A nanobody against the Tf2-1 transposon polyprotein of Paramuricea clavata

A surface that mixes aromatic and aliphatic side chains with lysines and acids poses an awkward problem: a binder has to cover the greasy parts without stranding a charge. Here that surface belongs to the Tf2-1 transposon polyprotein of Paramuricea clavata, possibly a single domain of it, and the binder is a 121-residue nanobody. Every structure, gain, loss and tie below is a computational estimate rather than a measurement.

Target: MIPSEVLPRPWHTVSADLFKVNNFWYIVIADYYSKFPFVKKLNNLTATTVVNVVRSIFSEQGIPETLICDNGTQFTSAQLQDLAKRYGFRVVTSSLYYPKGPGFIERQVQTVKIKYH

Starting nanobody: EVQLVESGGGLVQPGGSLRLSCAASGSTFIPVLKAWYRQAPGKGRELVAGIYGTGRKWYADSVKGRFTISRDNAKNTLYLQMNSLRPEDTAVYYCAFWLVREGSDKVRDYWGQGTLVTVSS

Numbering is sequential along each chain and follows no antibody scheme. Swaps are always in the binder, and each mutant is compared with the parent, the best design so far.

We begin with W58D+S104D. In CDR2, W58 lies against target K35, while the backbone of S104 in CDR3 hydrogen-bonds to target K41. The model predicts impaired binding, with no reliable placement of the nanobody. Acids near lysines look attractive, but losing the tryptophan's broad surface may cost more than they return.

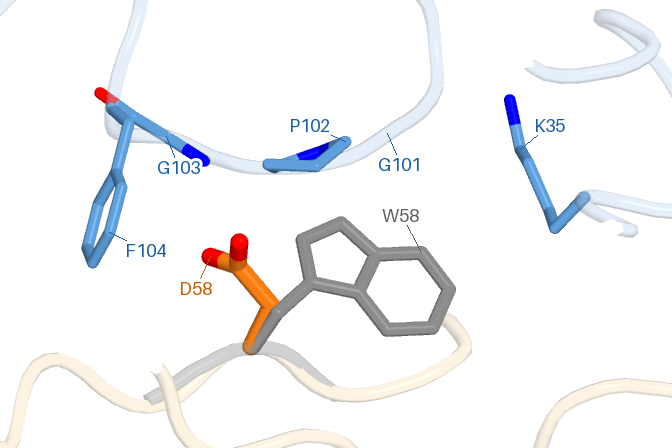
W58D on the parent's pose near target K35, P102 and F104, with the old side chain gray, the new one orange and target residues blue. In every panel, a dashed line is a polar contact in that particular model; the text goes by what most predictions agree on, which may be fewer bonds.

Next is P31D+V32R+Y52L. In CDR1, P31 grazes target V21 and V32 sits against target F19 and Y26; Y52 in CDR2 meets target F19, P102 and F104. Predicted binding is weaker, and the pose is uncertain. Arginine could be hard to bury among those rings, though any of the swaps might be responsible.

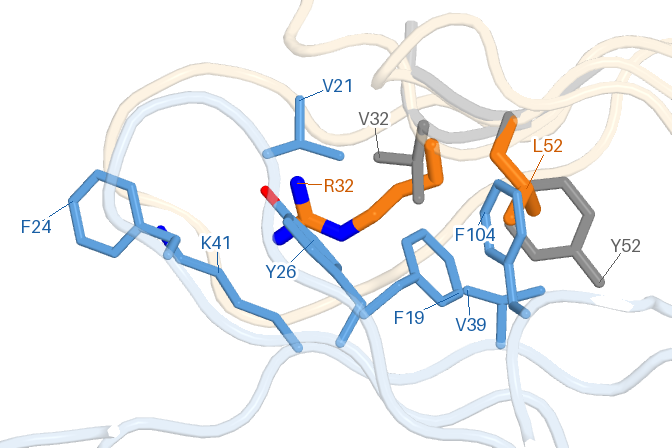
Y52L and V32R on the parent's pose, with target F19, V21, Y26 and F104.

I30G+Y52F+D105G alters the same tyrosine, along with I30, which brushes target V21 and N22, and D105, which forms a salt bridge with target K41. Make these swaps and computed binding goes down. No convincing complex emerges to help apportion the loss.

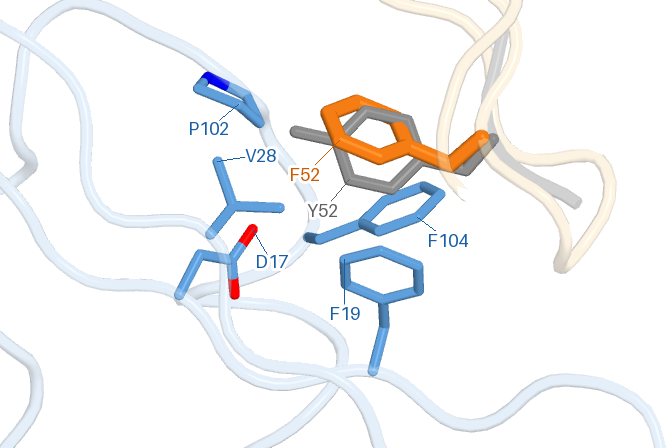
Y52F on the parent's pose, near target F19, P102 and F104.

D105G alone takes away the acid paired with target K41. It is expected to weaken binding, again without a dependable pose. Losing the ion pair, or loosening CDR3 with glycine, could explain this, so the previous result need not implicate its other two swaps.

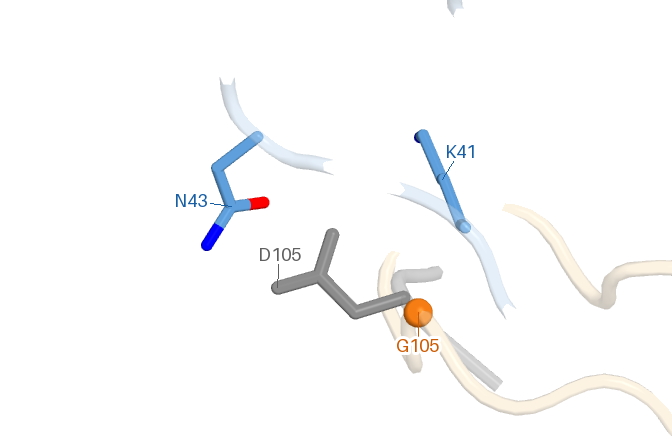
D105G on the parent's pose, beside target K41 and N43.

Y52F+T54F+R56P stays within CDR2. Y52 rests on target F19, P102 and F104, T54 skims target K20 and V21, and R56 has no lasting partner. The predicted verdict is a poorer binder, with its position unresolved. Proline may distort the loop, but its effect cannot be separated from the others.

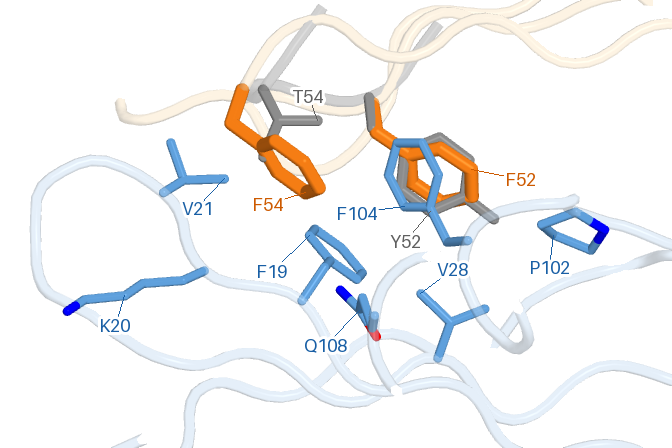
Y52F and T54F on the parent's pose, with target F19, K20, V21 and F104.

V32W+G53D+T54I replaces the valine against target F19 and Y26 and two residues that lightly touch target V21. The model returns impaired binding and no trustworthy pose. All three side chains grow, so crowding is plausible.

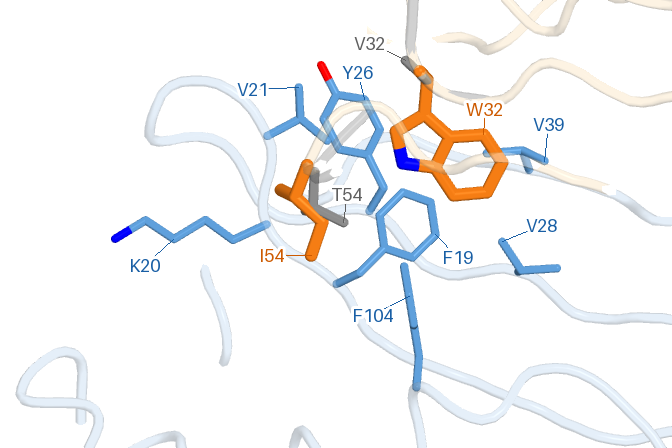
V32W and T54I on the parent's pose, near target F19, K20, V21 and Y26.

In L33I+Y52I+W58I, the outgoing leucine contacts target P37, the tyrosine target F19, P102 and F104, and the tryptophan target K35. Predicted binding improves, and this mutant becomes the parent. I33 now meets target F19 and V28, I52 keeps F19 and F104, and I58 moves onto F104. Compact branched side chains seem to suit these two phenylalanines, though no single swap can claim the gain. It comes despite binder S104 and D105 both losing their bonds to target K41.

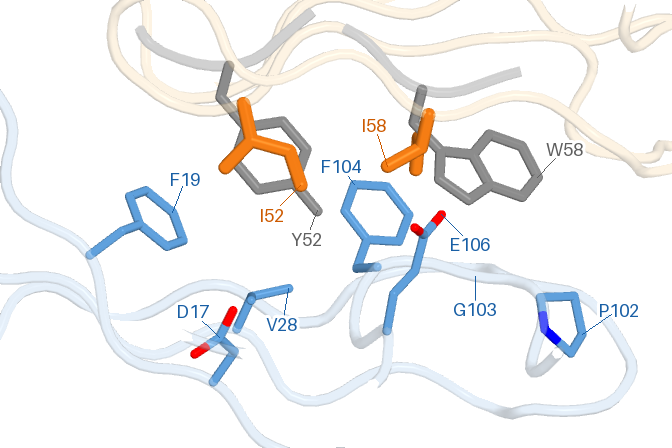
Y52I and W58I, with target F19, V28, P102 and F104.

V32I+I33L changes the valine on target F19 and Y26 and the isoleucine on target F19 and V28. With these swaps, computed binding falls steeply and the pose becomes unreliable. The chemistry hardly changes, which suggests that shape matters at one or both positions.

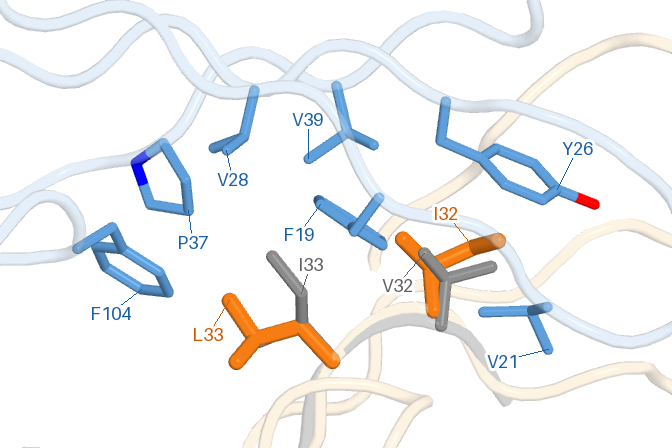
V32I and I33L on the parent's pose, among target F19, Y26, V28 and P37.

K57T replaces a CDR2 lysine that has no persistent target contact. It is expected to improve binding and is carried forward. T57 has no steady partner either, but the salt bridge from binder D105 to target K41 returns. The effect is presumably indirect, and local contacts do not explain it.

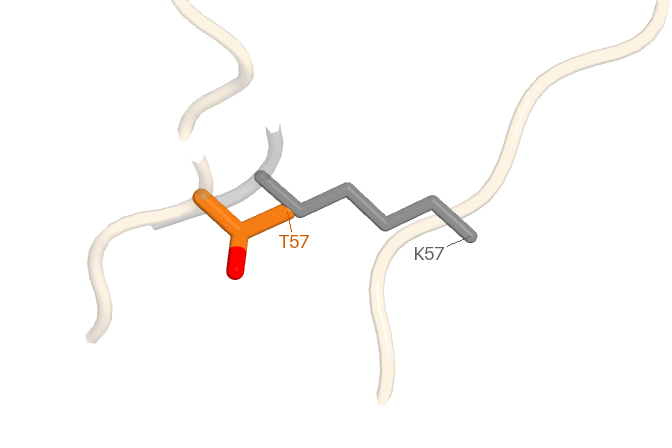
K57T, with no target residue close enough to draw.

G53A adds a methyl group where glycine just reaches target F19 and V21. The prediction is a much poorer binder, with no settled pose. There may be no room for a side chain, or the loop may need glycine's backbone freedom. Either would also fit the earlier mutant containing G53D.

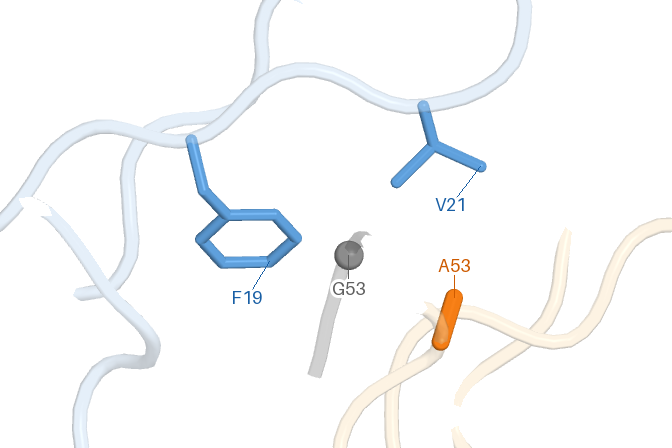
G53A beside target F19 and V21.

In T54V+T57V+Y59R, T54 grazes target K20, while T57 and Y59 make no sustained contact. The model reports essentially unaltered binding, so the parent stays. The pose shifts and V54 brushes target K20 and I114, but V57 and R59 find no partners, so there seems to be little new packing to gain from.

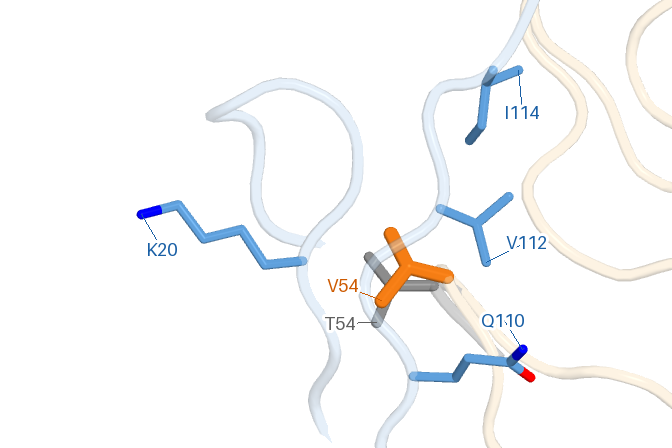
T54V near target K20 and I114, with the parent laid onto the new pose.

I30T+T54D swaps two peripheral residues, I30 by target V21 and N22 and T54 by target K20. Predicted binding is improved, giving a new parent. T30 keeps the same light contacts and D54 grazes target F19 and K20. The pose shifts, and binder R56 gains a hydrogen bond to the backbone of target L18. An acid may suit the neighborhood of K20, although no salt bridge appears and neither swap is tested alone.

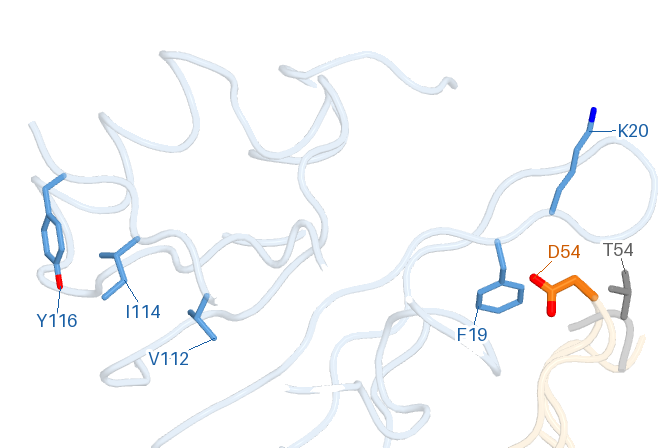
T54D, with target F19, K20 and I114.

I52Y restores the original tyrosine where isoleucine lies against target F19 and F104. Make this swap and computed binding drops sharply, leaving no credible pose. This isolates position 52: in the remodelled interface, the smaller aliphatic side chain apparently fits much better than the ring.

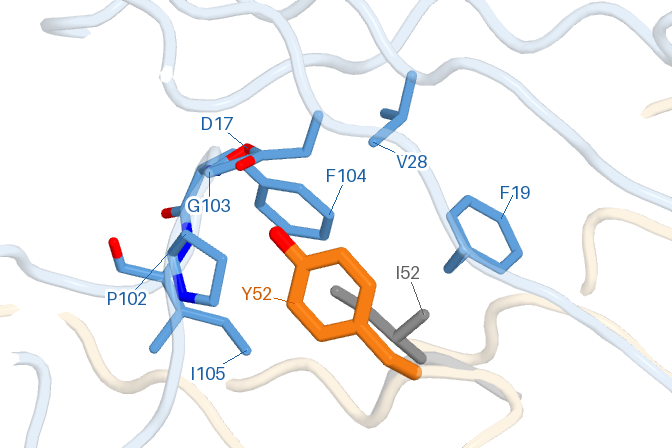
I52Y on the parent's pose, near target F19, P102 and F104.

T30E changes the threonine that lightly touches target V21 and N22. It is expected to weaken binding greatly. E30 holds no steady contact, and three others disappear: binder V32 with target F19, binder R56 with the target L18 backbone, and binder W98 with target F36. A longer, charged side chain at this edge may unseat the wider interface.

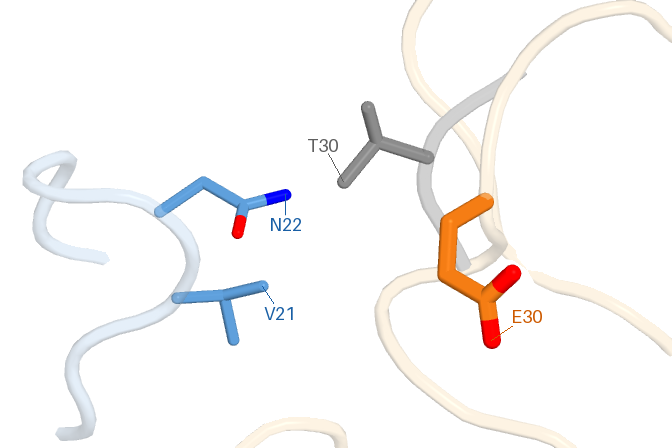
T30E beside target V21 and N22.

V32L lengthens a side chain now nestled against target F19, V21 and Y26. The predicted verdict is an equivalent binder, and the parent is retained. L32 keeps all three partners, while binder I33 trades target F19 for P37. The extra carbon seems to rearrange the packing without adding to it.

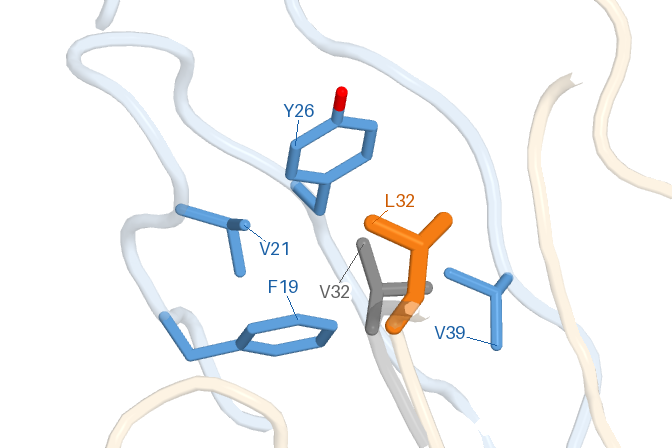
V32L among target F19, V21 and Y26.

V100F replaces a CDR3 valine resting on target Y26. The model gives severely impaired binding. F100 still contacts Y26, and binder I33 even picks up target V39, so the contacts do not account for the loss. The ring may simply be awkward to accommodate.

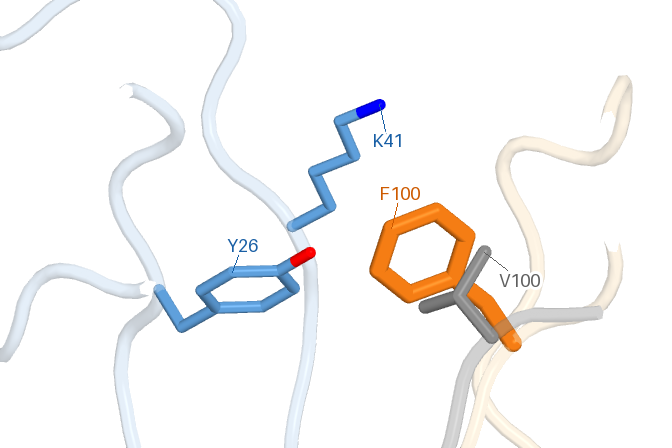
V100F, with target Y26 and K41.

V32W+R56M changes the valine against target F19, V21 and Y26 and the arginine that bonds to the target L18 backbone and lies on target P102. Predicted binding is far weaker, with no well-defined pose. Methionine cannot make arginine's side-chain hydrogen bonds, and tryptophan may overfill a space that accepts leucine; either could be enough.

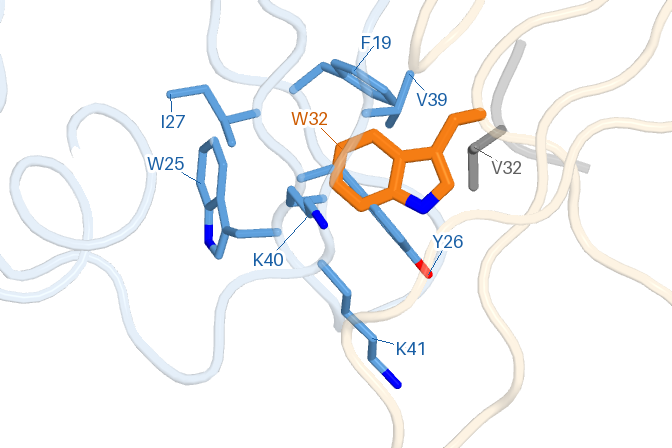
V32W on the parent's pose, near target F19, Y26 and V39.

The best design therefore carries I30T+L33I+Y52I+T54D+K57T+W58I. It is predicted to bind far better than the starting nanobody, though confidence in its modelled interface is only moderate.

Final nanobody: EVQLVESGGGLVQPGGSLRLSCAASGSTFTPVIKAWYRQAPGKGRELVAGIIGDGRTIYADSVKGRFTISRDNAKNTLYLQMNSLRPEDTAVYYCAFWLVREGSDKVRDYWGQGTLVTVSS

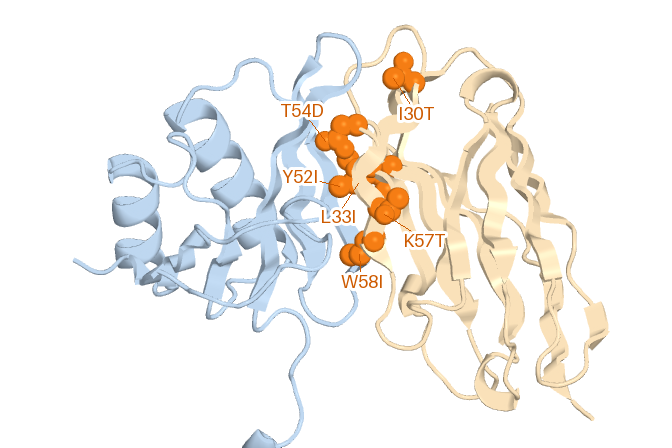
The final complex, with the target pale blue, the binder pale orange and the side chains that differ from the start as orange spheres.

The predictions favor compact aliphatic side chains around target F19 and F104: isoleucines at binder positions 33, 52 and 58, with valine or leucine at 32 reaching target V21 and Y26. Binder V100 and V107 also cover Y26, while W98 and W111 bring aromatic surface to the target strand around F36. Framework Y37 and L47 hold target K35, although these, like V107, W98 and W111, are never varied. The other polar anchors are binder R56 to the target L18 backbone and binder D105 to target K41. Binder D61 sits near target E106, a possible repulsion that remains untested.

At the edges, the models favor keeping glycine at binder position 53, with threonine at 30 and 57 and aspartate at 54. They disfavor glutamate at 30, glycine at 105, a return to tyrosine at 52, phenylalanine at 100 and, less certainly, tryptophan or arginine at 32. On this surface, a close fit appears to count for more than added bulk.